The target is a DUF4087 domain-containing protein from Tabrizicola sp.

Target sequence: MFETANTARKPAMHPKALSIVAVLIATPAAAATETRCGWFDHPSPNIVDLIDADGLWSIAWPGSGTVFYPPGYFEAYTSAFDDRVRINSRGEIITEGPGYGYSCACVHGEFDRNEGEALSISRLTELPISQCESDPNLPDMNPWVH

Starting minibinder: SEEEELVEFIKEAFEESMELAKKDPEKAEQYLRYAAKLLFLYKNRKRFSLPISKKQVDYLVEDMKMLAAQ

Predicted structure:
Amino acid sequence: MFETANTARKPAMHPKALSIVAVLIATPAAAATETRCGWFDHPSPNIVDLIDADGLWSIAWPGSGTVFYPPGYFEAYTSAFDDRVRINSRGEIITEGPGYGYSCACVHGEFDRNEGEALSISRLTELPISQCESDPNLPDMNPWVH
Amino acid sequence: SEEEELVEFIKEAFEESMELAKKDPEKAEQYLRYAAKLLFLYKNRKRFSLPISKKQVDYLVEDMKMLAAQ
Repeated sequence: MFETANTARKPAMHPKALSIVAVLIATPAAAATETRCGWFDHPSPNIVDLIDADGLWSIAWPGSGTVFYPPGYFEAYTSAFDDRVRINSRGEIITEGPGYGYSCACVHGEFDRNEGEALSISRLTELPISQCESDPNLPDMNPWVH
Repeated sequence: SEEEELVEFIKEAFEESMELAKKDPEKAEQYLRYAAKLLFLYKNRKRFSLPISKKQVDYLVEDMKMLAAQ
């Protein structure tokens, strides 16, 4: 059975330190699914962010050689946006096609508060631009405003 | 300081976008969008309860440098 254990240093670790702490540590809190609404900003090929009342949440960014996208991003994007209503870098409202600029939207998914990142996206919902424009908890996306 | 360096980088980026526009308007437009994003983040940095990370800024800066080097 364990004849090697008949005398040796079995100095068991203290039993109580083993059992309870290990169970608690083994169940890290998964990022809760939540809905965050605000400016869905796609300024360039490699960057997609959500800016909500808390701040900047990275959705897509340049990885090592390719852009990183969280699980579910493309399915959610294509379900939400055929023609994305957005404001471009010149402040113009564009209503045709996908493209660069910022829109008002809700992102449903899992978020990492420590890194400021989306971990997964299950749904995107496009909102009217005016909804974000009138929200006092959101910043003005126009960088030229003094 | 790091903040002063970022401000100077943003200023230089807007100036560089104007130079690029003479040669490659599409590239200049893309560079301008990055510069505008950095300026937006700088202007709003103290508003956010979720701090903007150095990593998030660095991704923008590095991508701009690669674009400029093409």

Every structure and binding effect described here is a computer prediction, not a measurement.

## Mutant 1: position 39

Replacing binder Leu39 with Phe, in helix 2, gives a mutant that scores level with the starting design. Either side chain rests against target Pro143, and the larger ring finds no additional partner. Leucine stays.

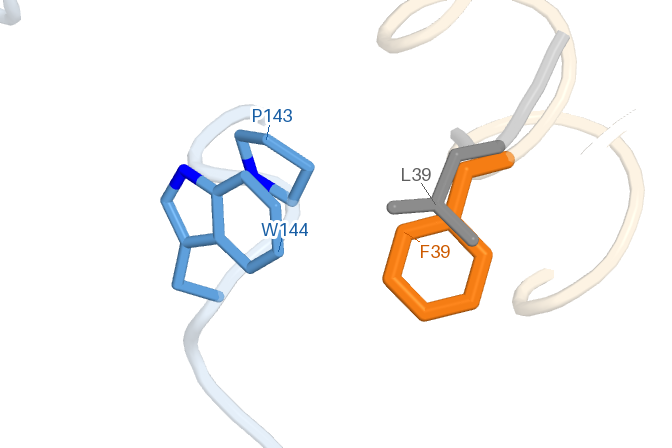
Leu39 to Phe beside target Pro143 and Trp144, with the old side chain gray, the new one orange and target residues blue. The close-ups each come from a single predicted structure, whose polar contacts are dashed; only those that persist from model to model count as bonds in the text.

## Mutant 2: positions 50 and 63

Leu50 to Gly, combined with Asp63 to Met, scores far below the starting design. In the binder's loop, Leu50 lies against target Asp54, Trp57 and Arg113 and shares a backbone hydrogen bond with Asp54. In helix 3, Asp63 hydrogen-bonds to target Asn46 and touches Pro62. Neither new residue holds a contact, and the binder shifts. Two attachment points go at once, so their costs cannot be separated.

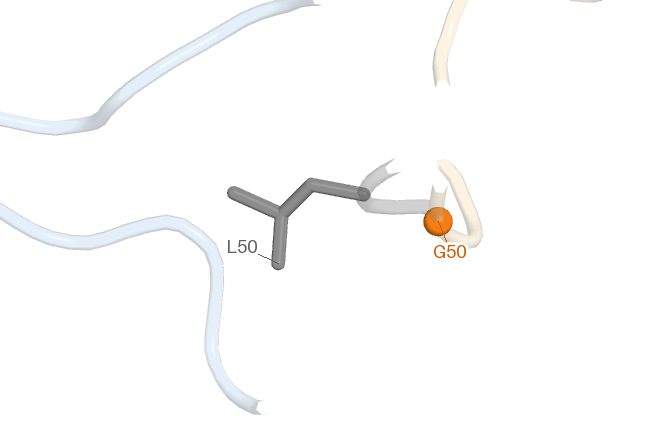
Leu50 to Gly, with the old binder laid onto the new pose and no target residue near enough to draw.

## Mutant 3: position 36

Ala36 to Arg, in helix 2, scores above the starting design and becomes the best design so far. Alanine only grazes target Pro143, whereas arginine settles against it, although binder Leu50 loses touch with target Arg113. No salt bridge appears, so the benefit probably comes from the longer side chain reaching the proline ring.

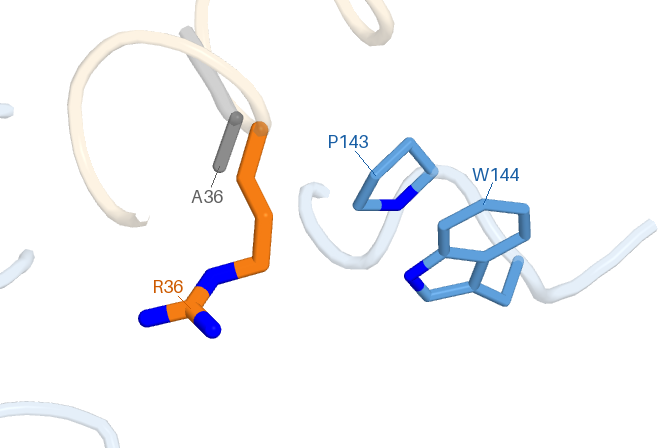
Ala36 to Arg beside target Pro143 and Trp144.

## Mutant 4: positions 40 and 59

With Phe40 to Met and Tyr59 to Lys, the mutant scores far below the best design so far. Phe40, in helix 2, covers target Ile51, Pro139 and Met141, while Tyr59, in helix 3, meets target Trp61 and Pro62. The mutant cannot be placed reliably, so its contacts are unknown. Taking rings away from two nonpolar patches is a plausible cause, but either replacement could dominate.

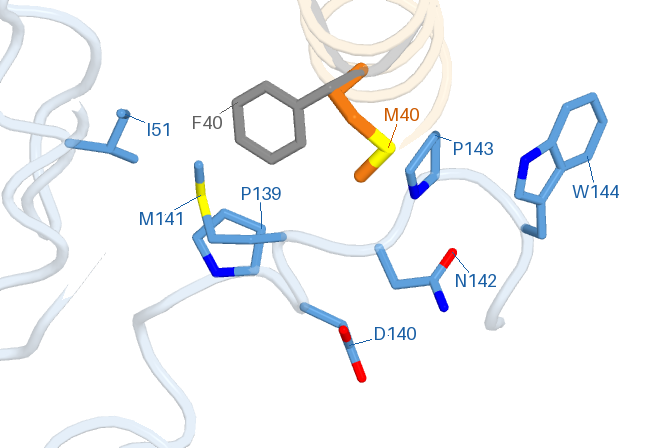
Phe40 to Met, laid onto the earlier design's pose, near target Ile51 and Pro139 through Trp144.

## Mutant 5: positions 14 and 39

Phe14 to Leu together with Leu39 to Ile scores above the best design so far, and both replacements are carried forward with Arg36. Position 14, in helix 1, gives up its contact with target Trp144, while Ile39 touches target Pro143 and Trp144 just as leucine does in the parent.

Further off, binder Gln30 gains a hydrogen bond to the target's Pro43 backbone and a contact with Ser44, and binder Glu62 reaches target Pro62. In exchange, binder Arg33 and Tyr34 lose hydrogen bonds and Leu41 leaves target Leu56. The local contacts do not explain the gain, and neither replacement can be credited alone.

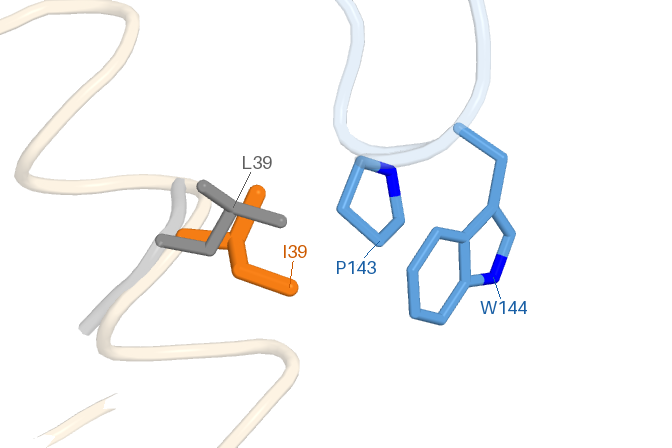
Leu39 to Ile beside target Pro143 and Trp144.

## Mutant 6: position 60

Leu60 to Tyr, in helix 3, scores below the best design so far. Leucine just brushes target Ile47; tyrosine contacts both Ile47 and Pro43 and hydrogen-bonds to target Asp49. Among other rearrangements, however, binder Phe48 loses target Pro139 and binder Tyr59 loses target Pro62. Making room for the ring may cost more than its new contacts return.

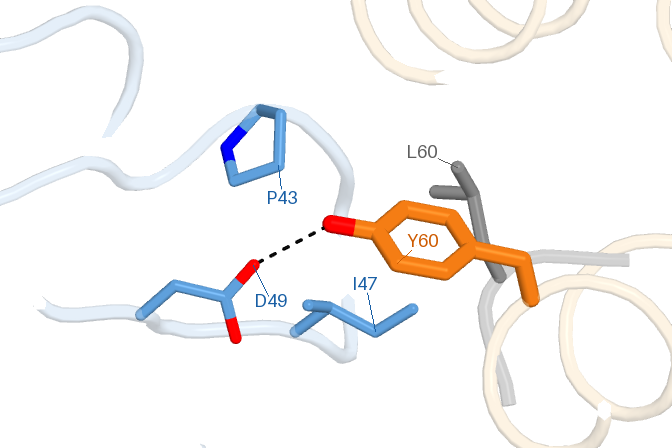
Leu60 to Tyr with target Pro43, Ile47 and Asp49.

## Mutant 7: positions 6 and 37

The pair Leu6 to Met and Lys37 to His scores far below the best design so far. Position 6, in helix 1, has no lasting target contact either way. Lys37, in helix 2, forms salt bridges with target Asp41 and Asp49, and histidine retains only the contact with target Pro43. A shorter, mostly neutral side chain probably serves this acidic pair poorly, though Met6 may also contribute.

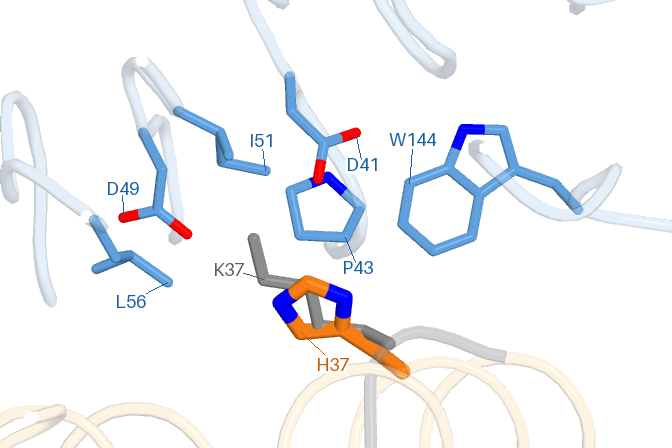
Lys37 to His among target residues including Asp41, Pro43 and Asp49.

## Mutant 8: position 63

On its own, Asp63 to Leu scores far below the best design so far. In that design the aspartate hydrogen-bonds to target Ser44 and Asn46 and lies against Ile47. Leucine has a similar shape and keeps the Ile47 contact, but its side chain cannot hydrogen-bond, which suggests that this target loop needs a polar partner.

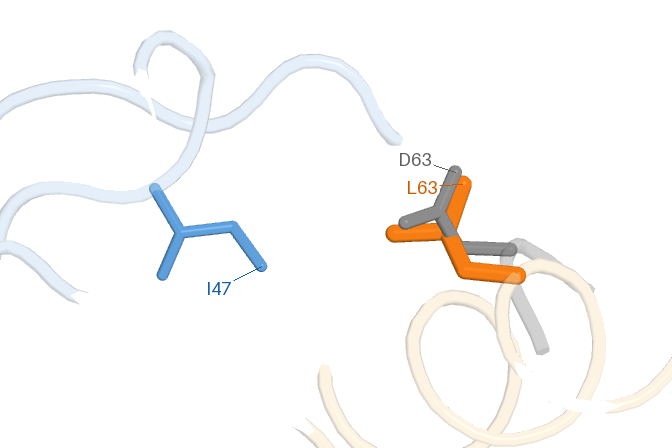
Asp63 to Leu near target Ile47, with the old binder laid onto the new pose.

## Mutant 9: position 48

Phe48 to Leu, in the binder's loop, scores far below the best design so far. The phenyl ring spans target Ile51, Asp54, Gly55 and Pro139, of which leucine reaches only Gly55. Neighboring binder Arg47 also loses its hydrogen bond to the target's Leu138 backbone. Being hydrophobic is apparently not enough here without the breadth of the ring.

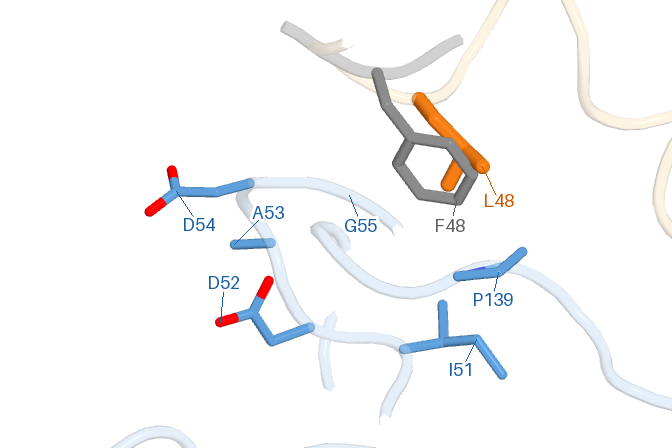
Phe48 to Leu with target Ile51 through Gly55 and Pro139.

## Mutant 10: position 63

The mutant carrying Asp63 to Val scores far below the best design so far. The hydrogen bonds to target Ser44 and Asn46 disappear, and valine makes no persistent contact in their place. Its branched side chain is also a poor helix former, but the leucine result points to the missing polar group as the shared problem.

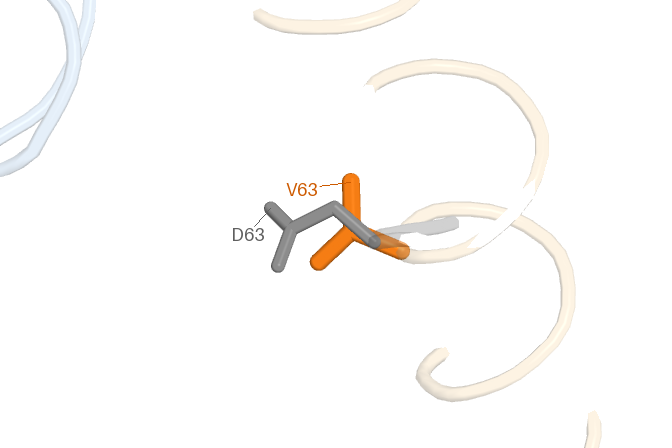
Asp63 to Val, with the old binder laid onto the new pose and no target residue within drawing range.

## Mutant 11: position 63

Asp63 to Asn scores far below the best design so far. Asparagine is polar and almost the same size as aspartate, yet it loses the bonds to target Ser44 and Asn46 and touches only target Pro62. Polarity alone therefore seems insufficient. The site probably favors the carboxylate itself, a charged group that accepts hydrogen bonds at both oxygens.

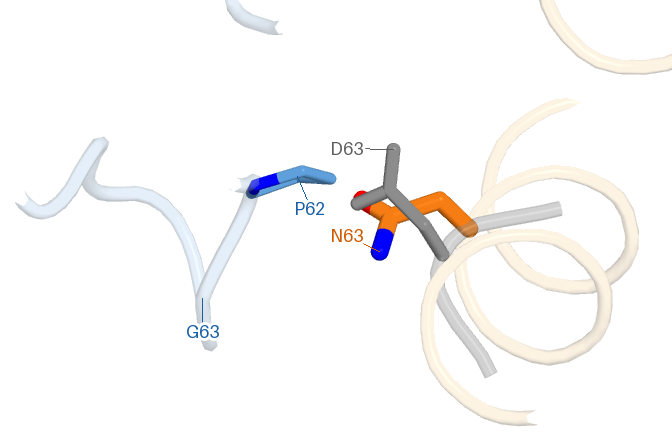
Asp63 to Asn near target Pro62 and Gly63, with the old binder laid onto the new pose.

## Mutant 12: positions 63 and 66

Combining Asp63 to Leu with Met66 to Arg, both in helix 3, yields a mutant that scores far below the best design so far. Met66 only skims target Asn46 and Pro62, and neither new residue engages the target consistently. Since Leu63 alone is very costly, losing the aspartate could account for the result, and Arg66 does not rescue it.

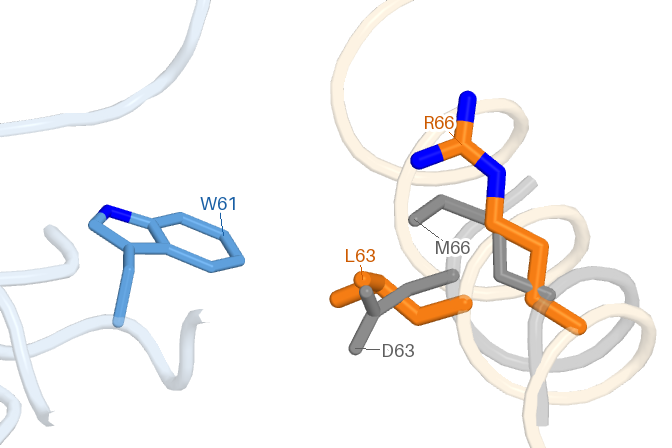
Asp63 to Leu and Met66 to Arg near target Trp61, with the old binder laid onto the new pose.

## Mutant 13: positions 34 and 37

Tyr34 to Phe with Lys37 to His, both in helix 2, scores below the best design so far. Phe34 preserves the contact with target Ser44, while His37 again touches target Pro43 without bridging to Asp41 or Asp49. Those salt bridges are the likely loss in both His37 mutants, although neither isolates it. The contacts do not clearly show why this drop is smaller.

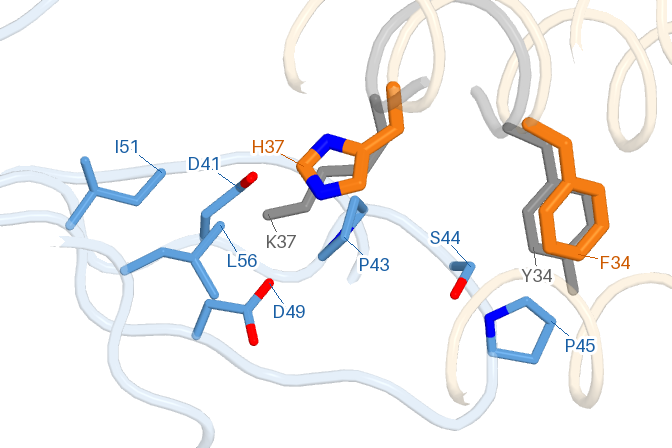
Tyr34 to Phe and Lys37 to His with target residues including Asp41, Pro43, Ser44 and Asp49.

## Mutant 14: position 36

Arg36 to Lys scores on a par with the best design so far. Lysine keeps the contact with target Pro143 and adds Trp144. This fits the idea that a long side chain is useful here, with no special need for arginine's guanidinium group. Arg36 is retained.

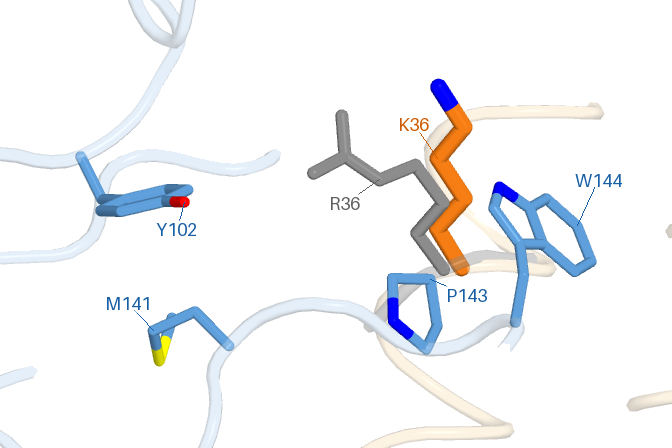
Arg36 to Lys with target Tyr102, Met141, Pro143 and Trp144.

## Mutant 15: position 30

With Gln30 to His, in helix 2, the binder scores about the same as the best design so far. It trades a hydrogen bond to the target's Pro43 backbone and a contact with Ser44 for a contact with target Tyr100. Either the exchange is even or these interactions matter little. Glutamine stays.

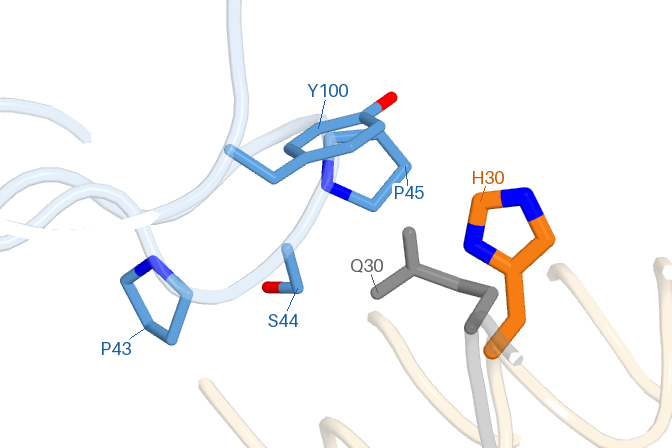
Gln30 to His with target Pro43, Ser44, Pro45 and Tyr100.

## Mutant 16: positions 44 and 62

Asn44 to Tyr in helix 2, plus Glu62 to Ile in helix 3, scores level with the best design so far, and neither is kept. Where asparagine hardly reaches target Pro139, tyrosine lies against it and hydrogen-bonds to the Asp140 backbone. Binder Arg47, however, loses its hold on target Leu138 and Pro139, perhaps cancelling the gain. Ile62 touches target Pro62 as glutamate does.

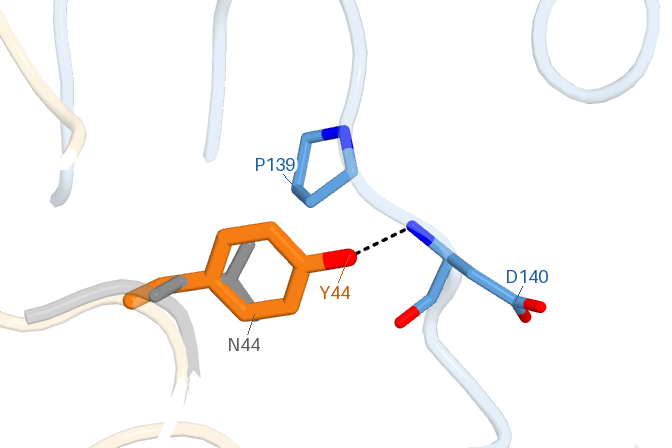
Asn44 to Tyr beside target Pro139 and Asp140.

## Mutant 17: position 59

Tyr59 to Val scores below the best design so far. Valine still meets target Trp61 and Pro62, but presumably covers their rings less well than an aromatic side chain. Nearby, binder Lys55 loses its salt bridge to target Glu115, and binder Glu62 comes away from target Pro62.

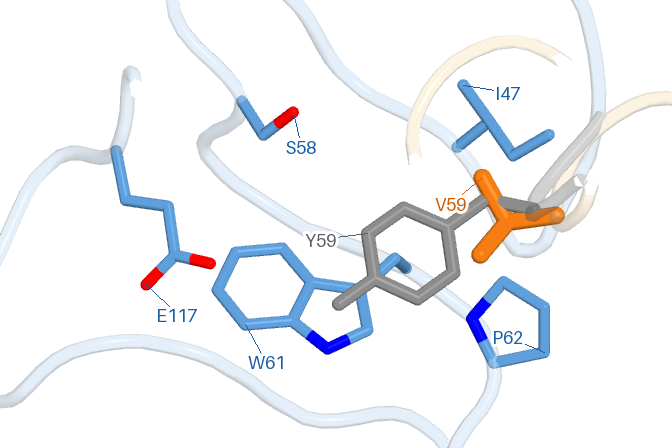
Tyr59 to Val with target residues including Trp61 and Pro62.

## Mutant 18: positions 33 and 60

Together, Arg33 to Met and Leu60 to Lys score far below the best design so far. Arg33, in helix 2, lies along target Pro43 and Tyr100 and pairs with Glu96; methionine keeps none of this. Lys60 contacts target Ile47 and gains a salt bridge to Asp49, already a partner of binder Lys37. Losing the arginine, crowding positive charges, or both could be responsible.

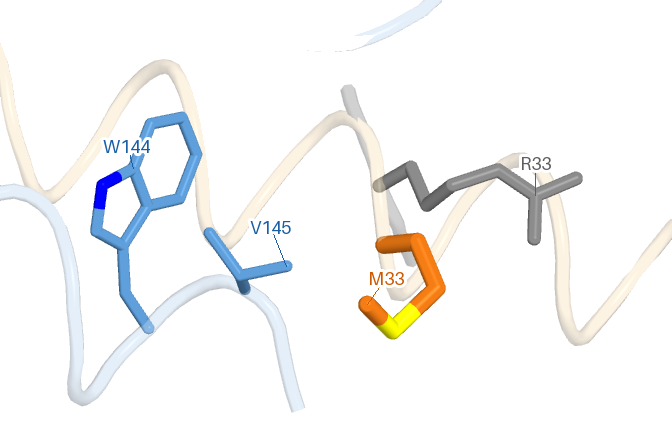
Arg33 to Met near target Trp144 and Val145, with the old binder laid onto the new pose.

## The resulting design

The overall best is mutant 5, which carries Phe14 to Leu, Ala36 to Arg and Leu39 to Ile. It scores far above the starting design, and its interface is predicted with confidence.

Final sequence: SEEEELVEFIKEALEESMELAKKDPEKAEQYLRYARKLIFLYKNRKRFSLPISKKQVDYLVEDMKMLAAQ

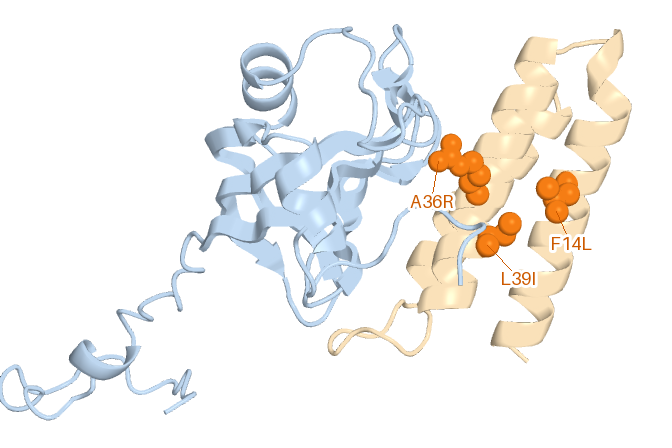
The whole final complex, with the target pale blue, the binder pale orange and the side chains that differ from the start as orange spheres.

## What this target wants

The clearest predicted preferences come from single replacements. They favor aspartate at binder position 63, facing target Ser44 and Asn46; phenylalanine at 48, spanning target Ile51 and Pro139; and tyrosine over valine at 59, against target Trp61 and Pro62. At 36 they favor a long side chain, arginine or lysine, that reaches target Pro143.

Paired replacements suggest, less directly, keeping binder Lys37 at target Asp41 and Asp49, Phe40 on the patch around target Met141, and Arg33 beside target Glu96 and Tyr100. The modelled interface also includes backbone bonds from binder Ser49 and Leu50 to target Asp54, and polar contacts from binder Lys43, Arg47, Lys55 and Gln56, none tested in isolation.

Binder positions 30, 39, 44 and 62 tolerate the alternatives tried. The predictions disfavor neutral substitutes for Asp63, even asparagine, smaller side chains in place of the rings at 48 and 59, and tyrosine at 60, where added contacts come with the loss of established ones.